# Substitutions in a minibinder against a COQ10 START domain protein

The target is the coenzyme Q-binding protein COQ10 START domain-containing protein.

Target sequence: MPCFIRVEGLLSDRDADEVFDRVSDFERYAHHTDAVREVTVTADDAGTVDSAWAVNFRGGVLHWTERDVVDRVARNITFEQLTGDFARFVGTWDVREVGDDVVVLFSCEFDMGIPSLEPIINPVAMRALIDSIALILRGLLGEDIELTSSHRDAAVVGS

Starting binder sequence: GKILIVLTSFQLDKENMIVTLDFEVEKDGLKFIVRLILDQKKPNILKYFAYSEDGYLMAEGELPLKGGFTPEKIVKDMNKVFEEVKKYKKENS

Here is the predicted structure of the unmutated complex.
């Protein structure tokens, strides 16, 4: 059963292109947050970026490789796992101007691929990923970023 | 008594199709760690190991897994493990 999460960050008085450049600079993530143990860009061909990740995840470490399509004009990144610990992991980064503010949005769908454990694992996994994204955003963009988040598993409505 | 159960770790070994869950468990003043292992090649069985806070193995065994690992099932299973931990504590006190 797929899990869905969203994390939105609001920044005042920032430049959207500068924010997007920080979000898209994947190799710097490990320098700014302990949530990311290691990230290595293995290919970069005109904004199609392949990378390998090791990320802390509820006392363990998840490893995967992914492909990102980086569109600097739209300030959008779409990504999908190529190989790794998820059964499915796809998502987006968006950076938008709203008045004088900048909004950063992370959203993804993931599936851990362990159906018998879903009732215990899915809530924990959604919270852990939200927490990791929040740490990443605070590390990349500053502690004063205003964060909100939401998640959806088939049983959870409206909190 | 009341049992407190906290999932503190999960680890995936995708190559071997093994999932490991660590829980901290407290009941009646006893605190201990339970490691559950699911081998996805044998999906109807959970293997467990119960450790003292200092890392000594106190109990181990198998638990049937039918119909998924729900919150209700984990409470029932951890109470069974607690009874095995109590037996160990009596025999080694």

All structures and binding effects described here are computed, not measured.

## Step 1: L7V

Leu7, on the binder's first strand, rests against target Val124, and L7V shortens it. The predicted effect on binding is inconsequential. Valine still reaches Val124, so this contact appears to accept either length. Elsewhere, binder Lys14 gains a hydrogen bond to the backbone of target Asp85. The starting design remains the current lead.

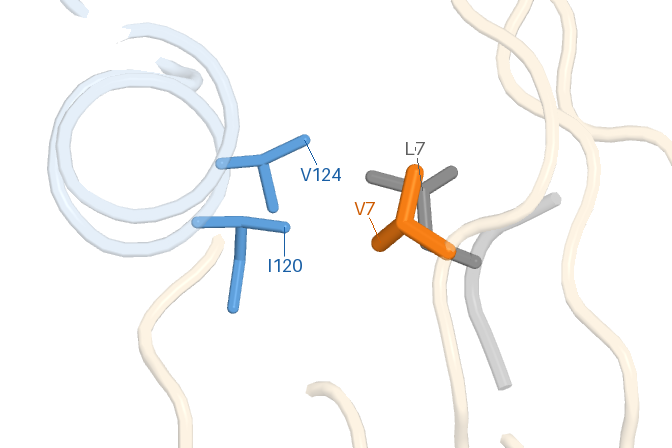
L7V near target Ile120 and Val124, with the old side chain in gray, the new one in orange and target residues in blue. In every panel, a dashed line is a polar contact in that particular model; a bond that most other predictions lack is treated as absent in the text.

## Step 2: Q11T

Q11T replaces a first-strand glutamine that only grazes target Gly59 and Gly60. The prediction suggests no real change in affinity. Threonine makes no lasting contact with the target, which implies that the glutamine contributes little. The substitution is not kept.

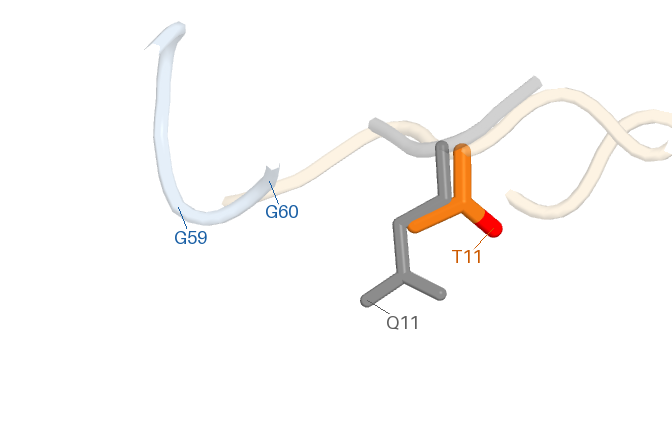
Q11T beside target Gly59 and Gly60.

## Step 3: L12M

Binder Leu12, also on the first strand, lies against target Asp85. With L12M, the modelled complex seems just as tightly bound. Methionine keeps that contact and extends to target Met112 and Ile114, but the cost of ordering a flexible side chain may offset the added packing. Leu12 stays.

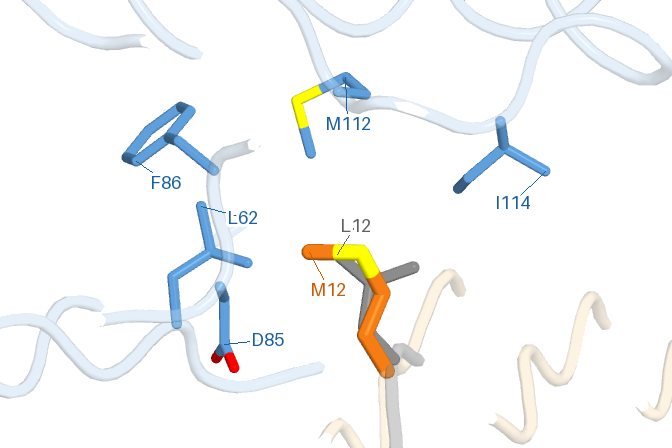
L12M among target Leu62, Asp85, Phe86, Met112 and Ile114.

## Step 4: T8V

Thr8, on the binder's first strand, brushes target Arg58 and Gly59, and T8V exchanges its hydroxyl for a methyl group. Predicted binding stays where it was. Valine makes only a glancing contact with Arg58, probably too peripheral for polarity to matter. The current lead is unchanged.

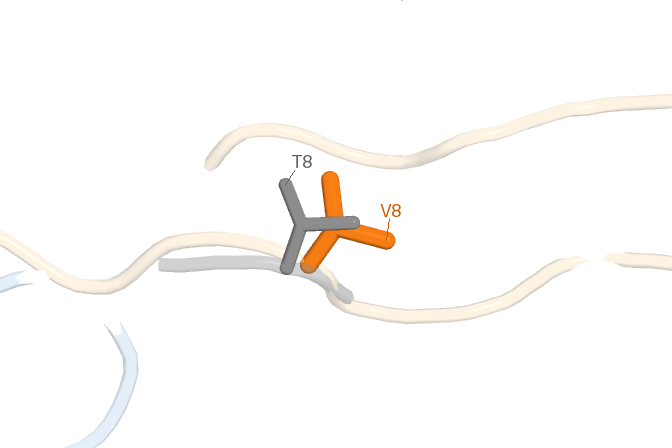
T8V, with no target residue near enough to be drawn.

## Step 5: F10I/G68E

Binder Phe10, on the first strand, contacts target Phe57, Met112 and Ile121 and shares a backbone hydrogen bond with Arg58. Binder Gly68, in a loop, lightly touches target Ser116. The computed verdict on F10I/G68E is strongly beneficial, and the variant becomes the current lead.

Ile10 preserves the hydrogen bond and packs against target Phe57, Arg58, Ile121 and Val124. Glu68 meets target Pro119, although it sits near the like charge of target Glu118. Binder Leu7 trades its Val124 contact for a backbone hydrogen bond to Arg58. Isoleucine, being beta-branched, favors strands and may fit this hydrophobic patch better than a ring, but neither substitution is tested alone, so the credit cannot be divided.

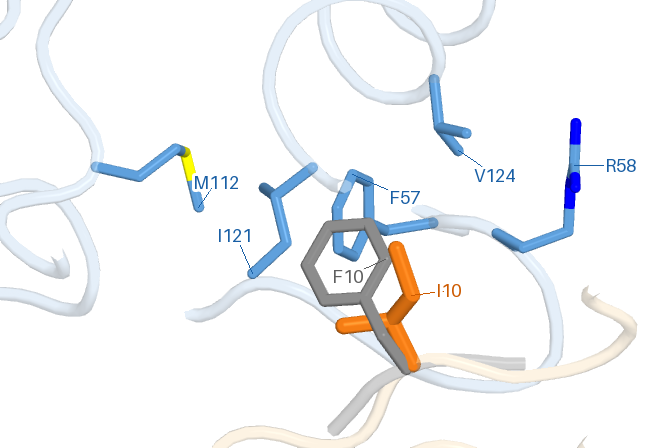
F10I among target Phe57, Arg58, Met112, Ile121 and Val124.

## Step 6: I10P

I10P puts proline in place of the binder isoleucine that occupies this patch and pairs with the backbone of target Arg58. The prediction flags a large loss of affinity. The binder can no longer be placed reliably on the target, so its contacts are unknown. Proline lacks an amide hydrogen and distorts strands, which plausibly breaks the backbone pairing. Ile10 is retained.

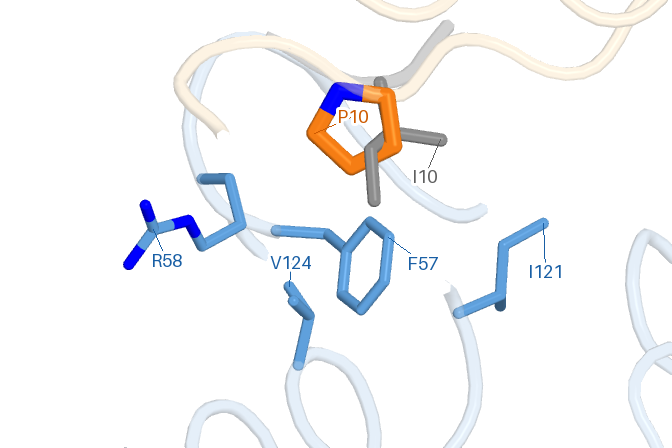
I10P with target Phe57, Arg58, Ile121 and Val124.

## Step 7: S9P/V19A

Binder Ser9, on the first strand, skims target Arg58 and Gly59, while binder Val19, on the second, presses against target Ile114 and Leu117. With S9P/V19A, the modelled complex seems far more loosely bound, and the pair is dropped. No dependable binding arrangement emerges. Proline may deform the strand next to Ile10, and alanine may leave a gap in the hydrophobic packing; either or both could be responsible.

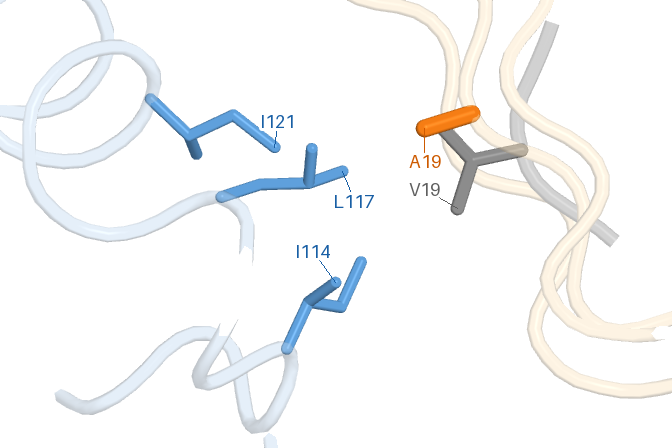
V19A facing target Ile114, Leu117 and Ile121.

## Step 8: I10W/L12I

Binder Ile10 contacts target Phe57, Arg58, Ile121 and Val124, and binder Leu12 contacts target Asp85. For I10W/L12I, predicted binding gets much worse.

Trp10 touches target Phe57, Val124 and Ala125 but loses Ile121 and the backbone bond to Arg58. Ile12 shifts to target Ile114, and binder Lys14 gains hydrogen bonds to the backbone of target Gly84 and Phe86. The bulky indole may push the paired backbones apart, though L12I could share the blame. Neither substitution is kept.

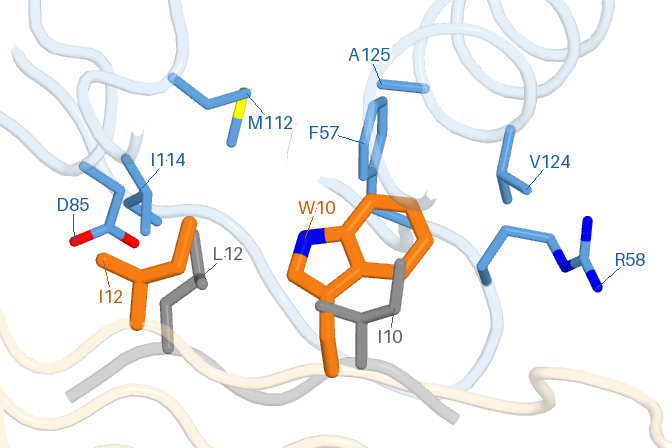
I10W/L12I with target Phe57, Arg58, Asp85, Met112, Ile114, Val124 and Ala125.

## Step 9: F69L

Phe69, in a binder loop, rests on target Leu117 and forms a backbone hydrogen bond with target Ser116. F69L is predicted to be beneficial and joins the current lead. Leucine keeps both interactions and adds target Ile120, although binder Leu21 loses touch with Leu117. A smaller aliphatic side chain probably settles against this target helix more easily than a rigid ring.

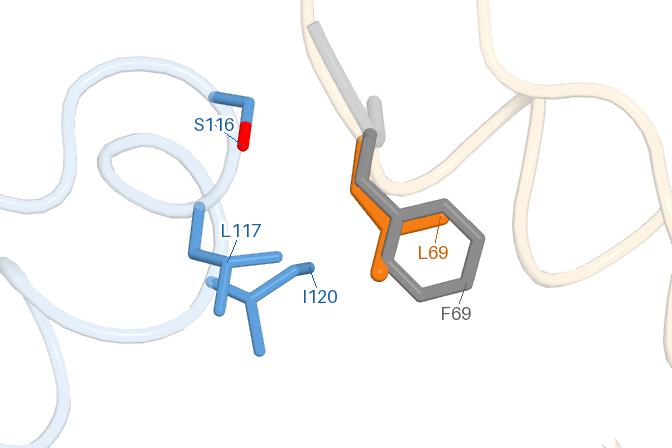
F69L against target Ser116, Leu117 and Ile120.

## Step 10: T8V/I74L

T8V returns at the binder position bordering target Arg58 and Gly59, now with I74L, which alters a first-helix residue that contacts target Ile120. The prediction points to an affinity gain, and both substitutions are carried forward.

Val8 remains marginal, and Leu74 still meets Ile120. The new contacts arise elsewhere: binder Leu7, Leu21 and Phe23 now reach target Val124, Ile121 and Ile120, respectively. Because T8V alone made no difference in the starting design, I74L is the likelier cause, perhaps by letting the binder's sheet settle closer to the target helix. A joint effect remains possible.

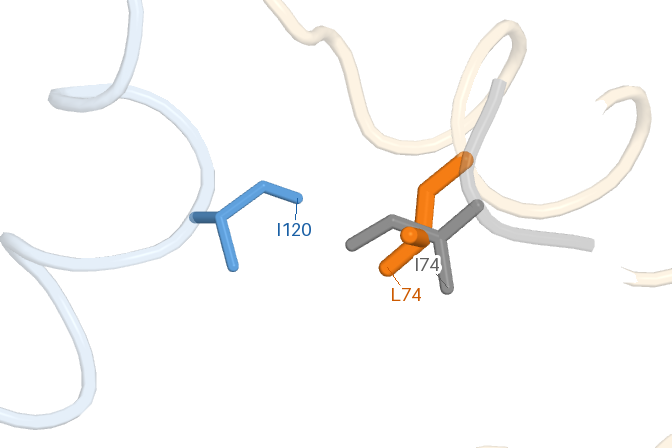
I74L beside target Ile120.

## Step 11: L46W/P71F

Binder Leu46, on the fourth strand, has no persistent target contact, whereas Pro71, in the binder's first helix, sits against target Ile120. With L46W/P71F, the complex is predicted to be much more loosely bound. Trp46 reaches target Leu117, but Phe71 hardly meets Ile120. Two large rings may crowd the surface that receives the target helix, though their separate effects are unknown. The current lead stands.

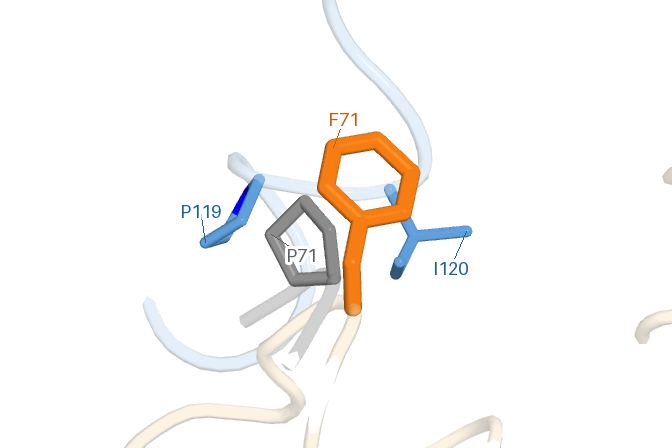
P71F near target Pro119 and Ile120.

## Step 12: L38Y/Q40E

Binder Leu38, on the third strand, contacts target Leu117, and binder Gln40, in a loop, grazes target Gly113 and Ile114. With L38Y/Q40E, computed binding stays about level, so the pair is set aside.

Tyr38 packs against target Ile114, Ser116 and Leu117, and both it and the backbone of binder Gly67 form hydrogen bonds to Ser116. Glu40 only brushes Gly113. The added contacts bring no evident gain, possibly because the new hydrogen bonds merely replace bonds to water.

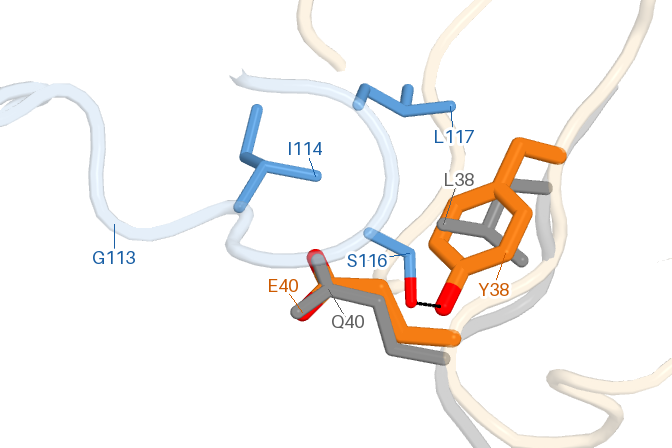
L38Y/Q40E alongside target Gly113, Ile114, Ser116 and Leu117.

## Step 13: V19W/E68Y

Binder Val19 lies against target Ile114 and Leu117, and binder Glu68 against target Pro119. V19W/E68Y makes both aromatic. The computed verdict is detrimental, and the variant is not kept.

Trp19 contacts target Met112, Ile114 and Ile121 but gives up Leu117, while Tyr68 spreads over target Pro115, Ser116 and Pro119. Tryptophan may be too large for the space valine fills, but the contacts alone do not show which substitution causes the loss.

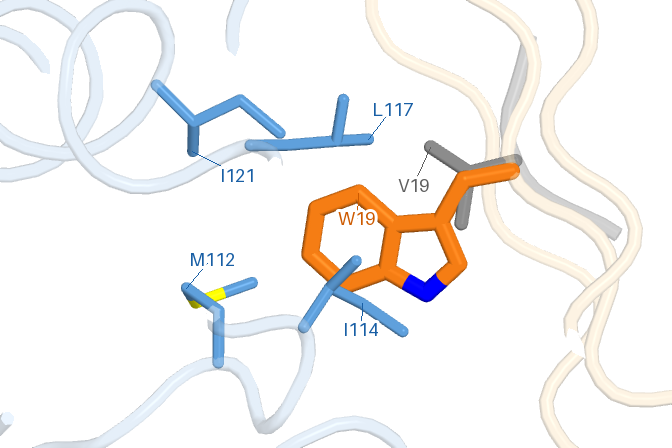
V19W among target Met112, Ile114, Leu117 and Ile121.

## Step 14: L38Y/E68K

L38Y again replaces the binder leucine touching target Leu117, while E68K reverses the charge of the loop residue touching target Pro119. Affinity is expected to be essentially unchanged.

Tyr38 and Gly67 repeat their interactions from step 12. Lys68 forms a salt bridge with target Glu118, bonds to the backbone of target Pro115, and lies along Ser116 and Pro119. Salt bridges exposed to water often contribute little, which may be the case here. The current lead keeps Leu38 and Glu68.

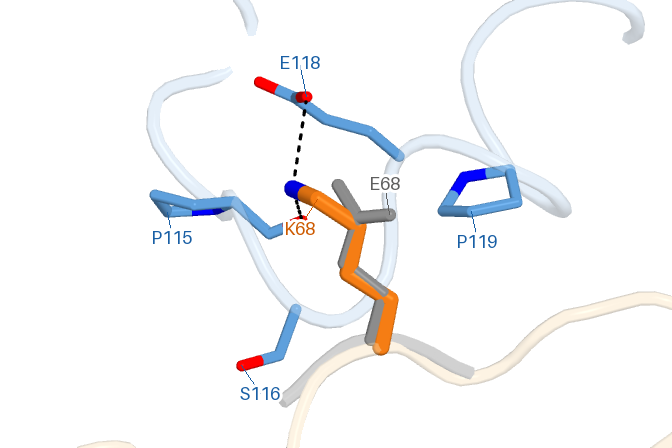
E68K near target Pro115, Ser116, Glu118 and Pro119.

## Step 15: S9G/L38F

Binder Ser9 sits at the fringe of target Arg58 and Gly59, and binder Leu38 rests on target Leu117. With S9G/L38F, the modelled complex seems about as tightly bound as before, and the pair is not adopted.

Gly9 stays peripheral. Phe38 covers target Ile114, Ser116 and Leu117, and binder Gly67 again bonds to Ser116, but binder Ile10 loses target Ile121. Gains and losses may cancel, or each may simply be small.

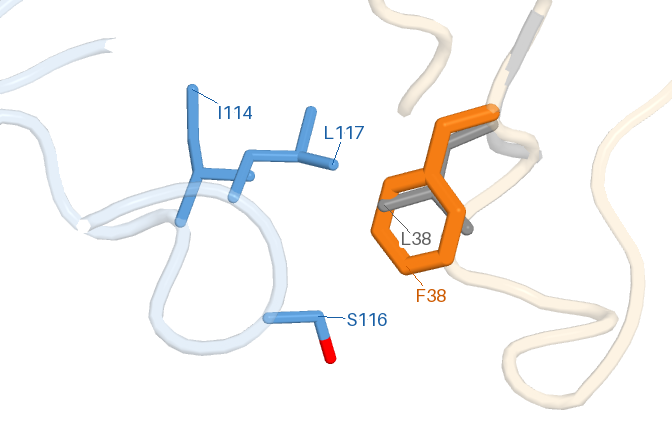
L38F against target Ile114, Ser116 and Leu117.

## Step 16: V8A

V8A trims the first-strand valine that lightly touches target Arg58 and Gly59. Predicted binding stays where it was. Alanine makes the same faint contacts, supporting the inference that this side chain matters little. Val8 remains.

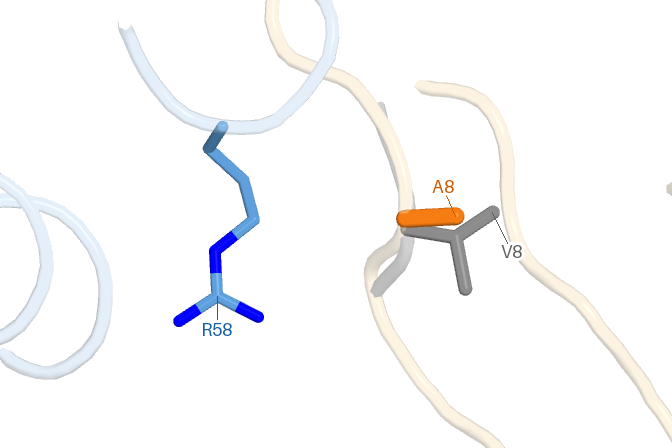
V8A near target Arg58.

## The resulting design: T8V/F10I/G68E/F69L/I74L

The best design overall is the lead from step 10, which is predicted to bind far better than the start and has a confidently modelled interface.

Final binder sequence: GKILIVLVSIQLDKENMIVTLDFEVEKDGLKFIVRLILDQKKPNILKYFAYSEDGYLMAEGELPLKGELTPEKLVKDMNKVFEEVKKYKKENS

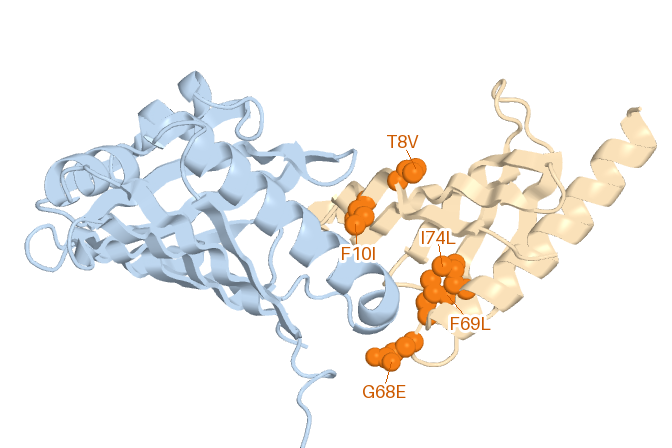
The final complex, with the target in pale blue, the binder in pale orange and side chains that differ from the start as orange spheres.

## What this target wants from a binder

The predictions favor medium-sized aliphatic side chains against the target's hydrophobic Phe57, Ile114, Leu117, Ile120, Ile121 and Val124. Two binder residues combine such packing with backbone hydrogen bonds: Ile10 pairs with target Arg58, and Leu69 with target Ser116. Around them, binder Val19 and Leu38 cover target Leu117; binder Phe23, Pro71 and Leu74 surround target Ile120; and binder Leu21 and Leu7 meet target Ile121 and Val124.

Binder positions 7, 8, 11 and 12 tolerate the single substitutions tried. In paired substitutions, position 38 accepts an aromatic ring and position 68 either charge, but the extra contacts bring no predicted gain.

The predictions disfavor proline in the binder strand that pairs with target Arg58. They also disfavor variants with tryptophan at position 10, alanine or tryptophan at 19, or large rings at 46 and 71, although each of these is seen only alongside a second substitution. Overall, they favor intact backbone pairing and closely fitted hydrophobic side chains over added bulk.